The target is the response regulator receiver protein from Acidocella, possibly just one domain of it.

Target sequence: MAESRPLVLVHSDEEPVGQALRFALALEGVEVGLCASGSALLARRDLSLAVCLVLRHAPPQLDGCALAALVRQAGVAARVLLLAPSLSPQMQAQARAAGVWLVLETPVQGDVLVETIVACVPGRRDYVESLKEQTG

Starting nanobody, numbered sequentially along the chain: QVQLQESGGGLVQAGGSLRLSCAASGSLGIIASMGWYRQAPGKQRELVAAIFSSGIINYANSVKGRFTISRDNAANTVYLQMNSLKPEDTAVYYCNVLIFDSSDTLYTYWGQGTQVTVSS

Structure prediction before any mutation:
Amino acid sequence: MAESRPLVLVHSDEEPVGQALRFALALEGVEVGLCASGSALLARRDLSLAVCLVLRHAPPQLDGCALAALVRQAGVAARVLLLAPSLSPQMQAQARAAGVWLVLETPVQGDVLVETIVACVPGRRDYVESLKEQTG
Amino acid sequence: QVQLQESGGGLVQAGGSLRLSCAASGSLGIIASMGWYRQAPGKQRELVAAIFSSGIINYANSVKGRFTISRDNAANTVYLQMNSLKPEDTAVYYCNVLIFDSSDTLYTYWGQGTQVTVSS
């Protein structure tokens, strides 16, 4: 019968950017839930159904690694994609310890972000596994 | 400022029950999660149970089916009902509350800890 669309939750504070991402992912058969804050993302009733979470890391105001750790403590299986302004060794170690699957340095090209998210969806993981092997 | 008031610990025979409570008060913002960790002597602190703002509840495997976490949202109080207690449940139990402030910054608060001792 009808195949359920995989759900991706995205922490986005820029409404036009979030909507553009949602439209692009809809073309790939991916449903996107846009969240204006980390607290809104964590409060979603469908959080456990998500296959991918796209989180922002913008210290000191936004600690995306702390949010990722909370999601792991909740036992949510979704892969965490973290968007961060820089990729220092210390930040990457923190992300890994928090259970972040992949970190992308902002600004991220829209096509790269869409492709990365699609690769998080079950049955599409081969592309992302290749990226993880390259980045370690 | 956030204060955590824990209660309900003590000494109990194996097979018995205890109920822990933790009431949060102060500048609470948006509560992200409330729960319990425990630490036995010589061991690392481990998650026992937590309830998240989404409604997700997570239990450690060692307590599933025996412990039940619940929350009274109006009182900002979390409870841990501990049934069928075993000597290996002996530990200091810590209330843990995570809170988002108005800037979406996440803060972690810990209770003082309450001793649970299960005798054989």
């Amino acid at each position: 019968m009808a195949e359920s669309r995989p759900l991706v939750l995205v922490h986005s504070d820029e409404e036009p950017v979030g909507q553009a991402l949602r439209f692009a992912l809809a073309l790939e058969g991916v449903e996107v839930g846009l969240c204006a804050s980390g607290s809104a993302l964590l409060a979603r009733r469908d959080l456990s159904l998500a296959v991918c979470l796209v989180l922002r890391h913008a210290p000191p105001q936004l600690d995306g690694c702390a949010l990722a750790a909370l999601v792991r403590q909740a036992g949510v299986a979704a892969r965490v994609l973290l968007l961060a302004p820089s990729l220092s060794p210390q930040m990457q170690a923190q992300a890994r310890a928090a259970g972040v699957w992949l970190v992308l340095e902002t600004p991220v090209q829209g096509d790269v972000l869409v492709e990365t998210i699609v690769a998080c969806v079950p049955g599409r993981r081969d592309y992302v596994e290749s990226l993880k092997e390259q980045t370690g | 400022q956030v204060q955590l008031q824990e209660s309900g610990g003590g000494l109990v025979q194996a097979g018995g029950s205890l109920r822990l409570s933790c009431a949060a008060s102060g500048s609470l913002g948006i509560i992200a999660s409330m729960g319990w960790y425990r630490q036995a002597p010589g061991k690392q602190r481990e998650l026992v149970a937590a309830i998240f703002s989404s409604g997700i509840i997570n239990y450690a495997n060692s307590v599933k089916g025996r412990f039940t976490i619940s929350r009274d949202n109006a009182a900002n109080t979390v409870y841990l009902q501990m049934n069928s207690l075993k000597p290996e449940d002996t530990a200091v139990y810590y209330c843990n509350v995570l809170i988002f402030d108005s800037s979406d910054t996440l803060y972690t608060y810990w209770g003082q800890g309450t001793q649970v001792t299960v005798s054989s």

All structures and effects described here come from computer predictions of the interface, and none was confirmed by experiment.

The first mutant combined F100E and L106I in CDR3. F100 had rested against target G38, S39 and L42, and L106 against target A66 and L70. Predicted binding was sharply reduced. The complex could not be modelled reliably, leaving no new contacts to read. A carboxylate is a poor substitute for a ring lying against a helix, and isoleucine branches closer to the backbone than leucine, so either edit may have contributed.

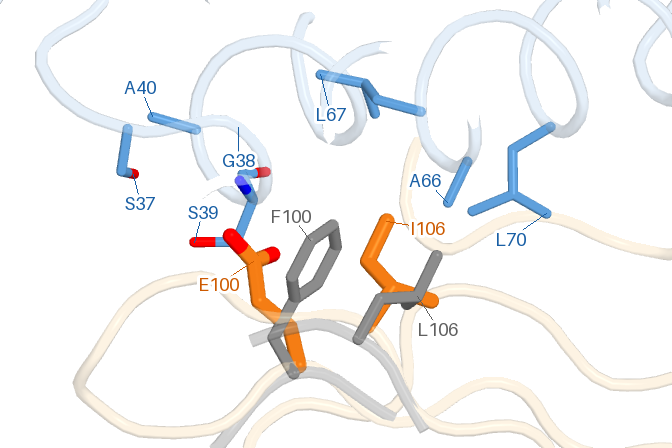
F100E and L106I laid onto the earlier design's pose near target G38, S39, A66 and L70, with old side chains gray, new ones orange and target residues blue. In every panel, a dashed line is a polar contact in that particular model; the text goes by what most predictions agree on, which may be fewer bonds.

S54N in CDR2 came next, together with D104G in CDR3. S54 had made a backbone-to-backbone hydrogen bond with target L42 and touched target A43 and L47. D104 lay against target S37 and hydrogen-bonded to S39 and to the backbone of G38 and S39. The pair greatly reduced predicted binding, and the nanobody's placement became uncertain. An aspartate is well suited to accepting bonds from exposed backbone NH groups at the start of a helix, which glycine cannot imitate, but the two edits were not separated.

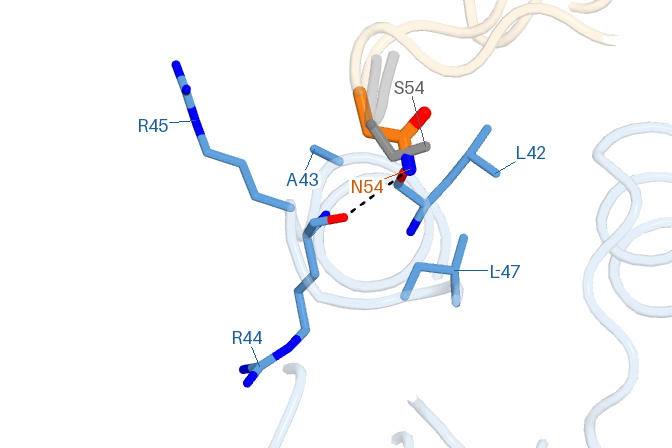
S54N beside target L42, A43, R44 and L47.

S33A removed a hydroxyl from a CDR1 residue that only grazed target L70. This left predicted binding essentially unchanged. The alanine was just as marginal a neighbour, and binder L106 lost its contact with target A66. The hydroxyl apparently mattered little in this pose, and the serine was kept.

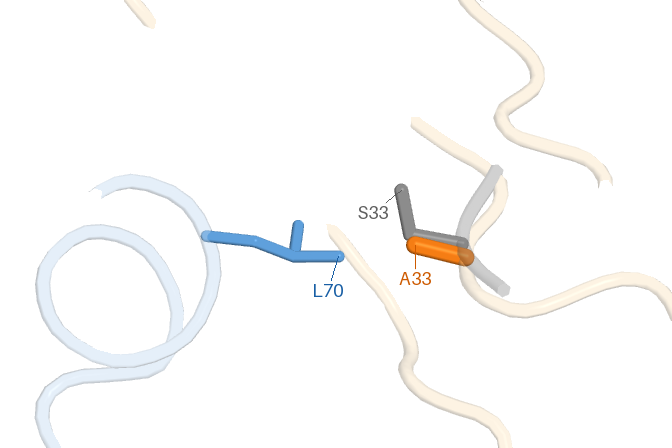
S33A near target L70.

Another mutant paired I30S in CDR1 with S54N. I30 had leaned on target S39, while S54 sat by target L42, A43 and L47. Predicted binding was reduced, and no trustworthy arrangement of the two chains emerged. A lost hydrophobic contact or a bulkier residue in the CDR2 turn could each have been responsible.

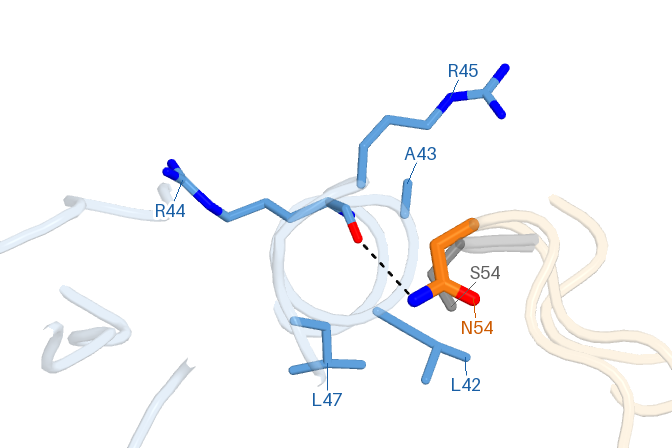
S54N among target L42, A43, R45 and L47.

The same CDR2 serine, with its backbone bond to target L42, was then edited by S54T, alongside S103W at a CDR3 position that just brushed target Q61. The result was a large reduction in predicted binding. Without a dependable model the cause stayed open: threonine adds a branch that can strain a tight turn, and tryptophan needs far more room than serine.

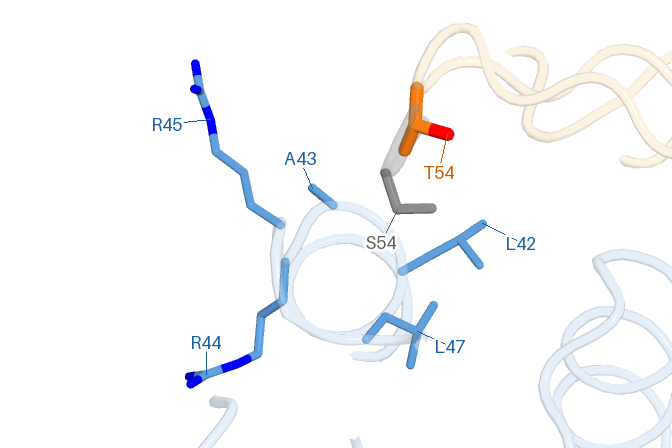
S54T next to target L42, A43 and L47.

F100Y and L106V altered the ring over target G38, S39 and L42 and the leucine against target A66 and L70. Predicted binding was heavily reduced, with no well-defined binding mode. Both edits look conservative, but tyrosine brings a hydroxyl that must be accommodated and valine has a shorter reach than leucine. The result did not say which mattered.

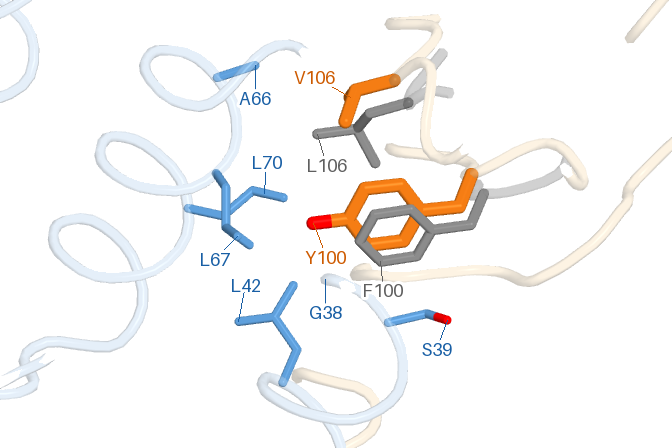
F100Y and L106V with target G38, S39, L42, A66 and L70.

Two CDR2 edits followed, S54N and I56P. S54 had adjoined target L42 and A43, and I56 had nestled against target L47, S48 and A74. This mutant showed greatly reduced predicted binding and could not be placed with confidence. Proline removes a backbone NH and much of isoleucine's hydrophobic reach, so it may have distorted the loop, though the asparagine could share the blame.

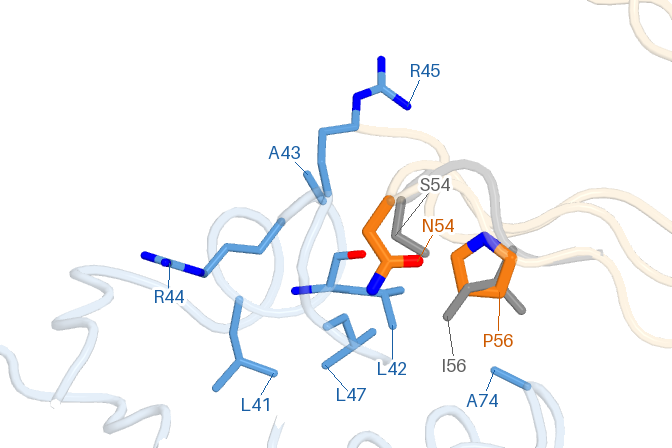
S54N and I56P laid onto the earlier design's pose, near target L42, A43, L47 and A74.

T105R replaced a CDR3 threonine that hydrogen-bonded to the backbone of target Q61. Predicted binding improved, and this mutant became the best design so far. The arginine gave up the hydrogen bond and lay against Q61 instead. Its long aliphatic stem probably covered more of this target loop than threonine could, and no salt bridge was seen that would credit its charge.

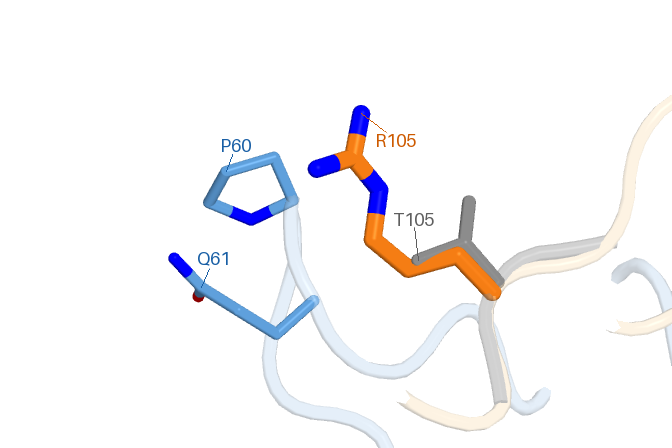
T105R beside target P60 and Q61.

On that background, L98S shortened a CDR3 side chain that touched target L70. The improvement in predicted binding was large, and S98 joined R105 in the best design so far. The serine still touched L70, so the contacts alone did not explain the gain. Binder F52 and L106 also met that leucine, and a smaller residue may have relieved crowding or let CDR3 settle more comfortably.

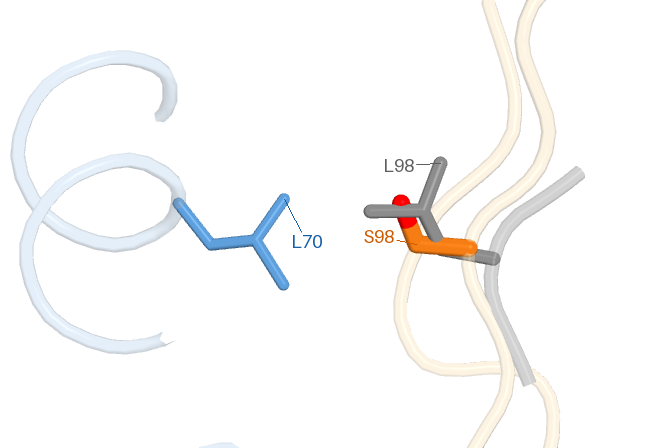
L98S against target L70.

I30S was then tried alone, at a position that by now made only glancing contact with target S39. Predicted binding stayed unchanged, and the edit was not retained. The serine had no persistent partner on the target, suggesting that position 30 was peripheral. That pointed toward S54N as the cause of the earlier loss with I30S, although the background had since changed.

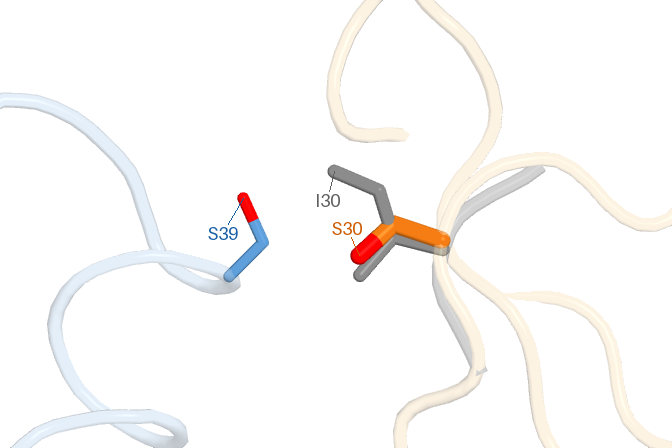
I30S near target S39.

S53Y and S54G changed neighbouring residues in the CDR2 turn. Both serines had hydrogen-bonded to the backbone of target L42 and touched A43, and S54 also reached target L47 and bonded through backbone to R45. Together the edits reduced predicted binding. Y53 spread over target S39, L42 and A43, but G54 only skimmed L42 and A43, and the turn's hydrogen bonds were gone. Binder I56 also lost target S48, and binder S98 lost target L70. The added aromatic surface seemingly could not make up for a loosened turn.

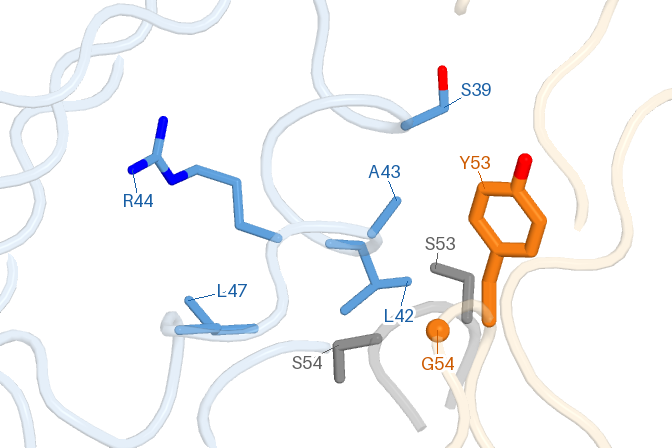
S53Y and S54G facing target S39, L42, A43 and L47.

F100Q, by itself, swapped the ring covering target G38, S39 and L42 for a polar amide. Predicted binding was steeply reduced. The glutamine touched S39 and hydrogen-bonded to its backbone but no longer reached G38 or L42. Binder D104 lost a hydrogen bond to S39 while picking up contact with target L62. Glycine leaves an open patch on the helix that a flat ring can cover, and a new hydrogen bond was evidently a poor exchange for that fit.

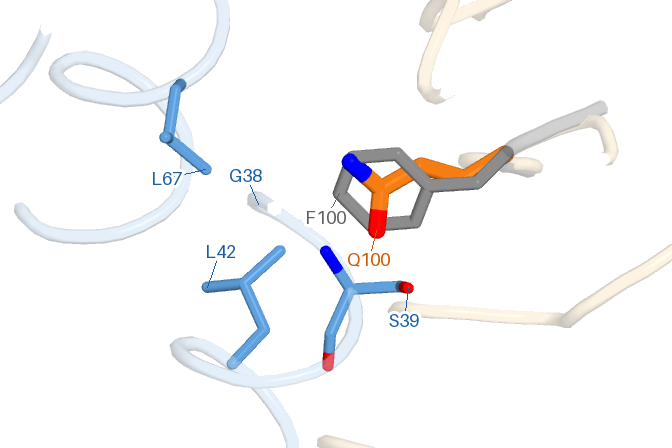
F100Q with target G38, S39 and L42.

The next mutant carried A32H in CDR1 and L106D. A32 had been at the fringe of target L42 and L70, and L106 had sat against target A66 and L70. A large reduction in predicted binding followed, and the model gave no credible complex. Putting a charge against that nonpolar patch was probably costly, and histidine may have been too bulky, but neither was tested alone.

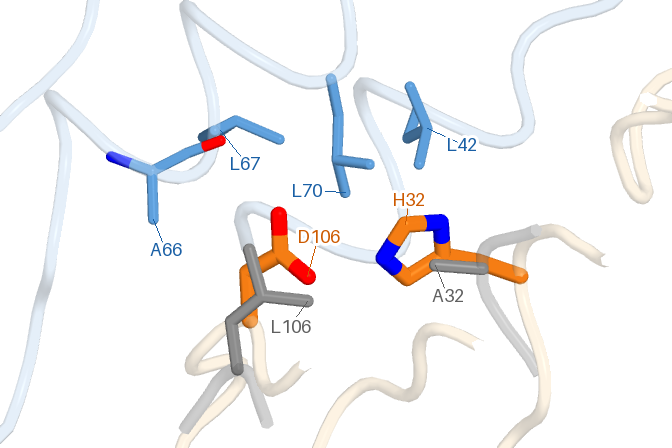
A32H and L106D laid onto the earlier design's pose, by target L42, A66 and L70.

I30T and F100N changed the residue grazing target S39 and the ring over target G38, S39 and L42. Here too, predicted binding was reduced. T30 made no lasting contact, and N100 kept only S39. Since position 30 had tolerated serine and position 100 had suffered with glutamine, losing the ring was the likelier cause.

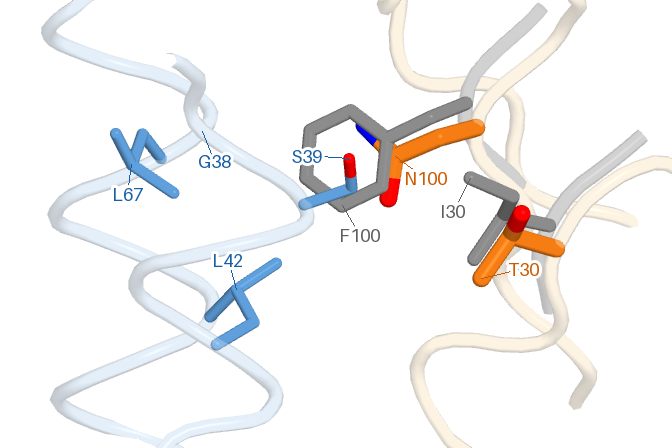
The I30T and F100N mutant, with target G38, S39 and L42.

F100Y returned with D104Y, so this mutant altered both the ring on target G38, S39 and L42 and the aspartate that touched target S37 and bonded to G38 and S39. Predicted binding was strongly reduced. Y100 preserved the phenylalanine's contacts, whereas Y104 kept only S37 and made none of the hydrogen bonds. Losing those bonds was the most visible explanation, though a penalty from the hydroxyl of Y100 could not be excluded.

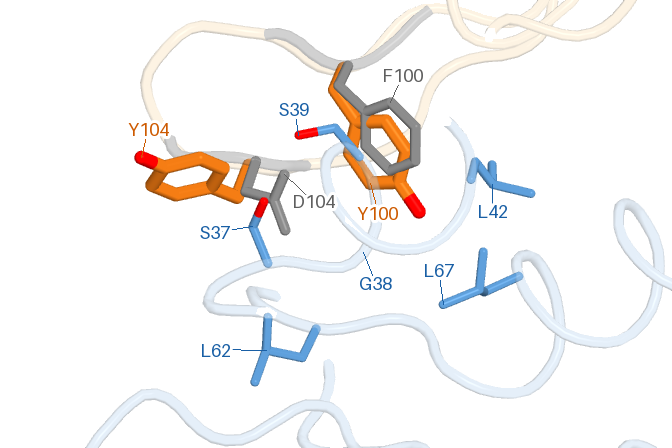
F100Y and D104Y around target S37, G38, S39 and L42.

A32P put a rigid ring in place of the CDR1 alanine that lightly touched target L42 and L70. Predicted binding was about unchanged, and the best design so far stood. The interface nevertheless shifted. P32 settled against target L42, binder S33 gained a hydrogen bond to target Q73, and binder L47 and A50 also met Q73. Meanwhile binder S53 and S54 lost their hydrogen bonds to target L42, and S53 lost target A43. The gains and losses appeared to cancel.

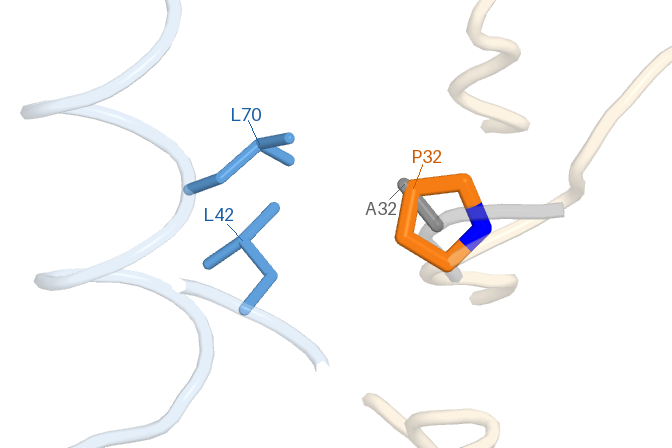
A32P near target L42 and L70.

A32P was also combined with S54N, replacing both that lightly engaged alanine and the serine that bonded to target L42 and R45 and touched target A43 and L47. This improved predicted binding, and both edits were kept. The proline's contact with L42 and the new contacts with Q73 reappeared. Binder S53 again let go, and binder I56 lost target S48, but N54 hydrogen-bonded to the backbone of target L42 and R44 and touched A43. Since A32P alone had been neutral, the asparagine seemed to tip the balance, perhaps by bridging a gap that serine could not span in the shifted pose. Every earlier mutant containing S54N had fared worse, so its value probably depended on the surrounding edits.

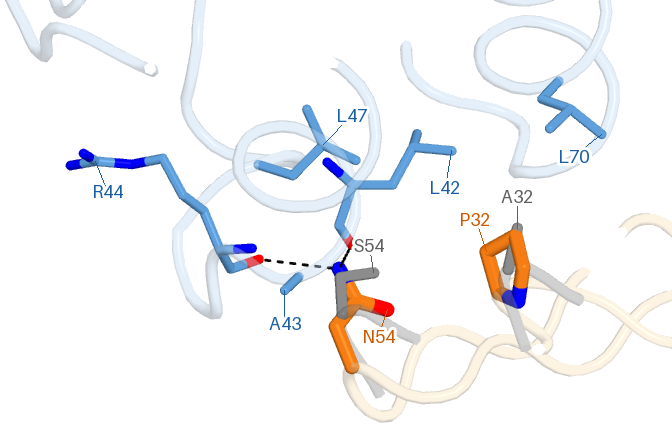
A32P and S54N with target L42, A43, R44 and L70.

That mutant was the best design overall. It carried A32P, S54N, L98S and T105R, and had a confidently modelled interface and greatly improved predicted binding relative to the start.

Final sequence: QVQLQESGGGLVQAGGSLRLSCAASGSLGIIPSMGWYRQAPGKQRELVAAIFSNGIINYANSVKGRFTISRDNAANTVYLQMNSLKPEDTAVYYCNVSIFDSSDRLYTYWGQGTQVTVSS

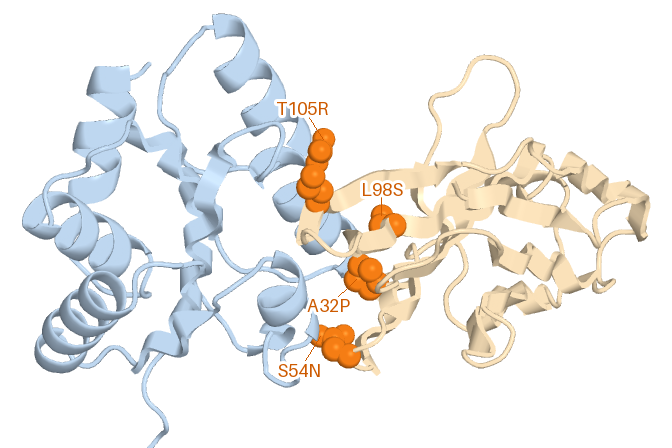
The final complex, with the target pale blue, the binder pale orange and side chains that differ from the start shown as orange spheres.

For this target, the predictions favor a binder that covers its nonpolar helical surface and hydrogen-bonds to the backbone at the edges. The clearest preference is for phenylalanine at binder position 100, over target G38, S39 and L42. They also favor a small serine at 98 beside target L70, a long arginine at 105 along target P60 and Q61, and asparagine at 54 reaching the backbone of target L42 and R44 when proline occupies 32.

Binder D104, bonding to target G38 and S39, and the hydrophobic L106 and I56 look worth keeping, although they were only ever edited in pairs. Binder F52 against target L70, Q73 and A74, and the hydrogen bonds from binder Y37, N58 and N96 to Q73, contribute to the modelled interface but went untested. Position 30 appears tolerant. The predictions argue against replacing the ring at 100 with a polar side chain and, less directly, against a charge at 106, loss of the carboxylate at 104, or edits that strip the CDR2 turn of its hydrogen bonds.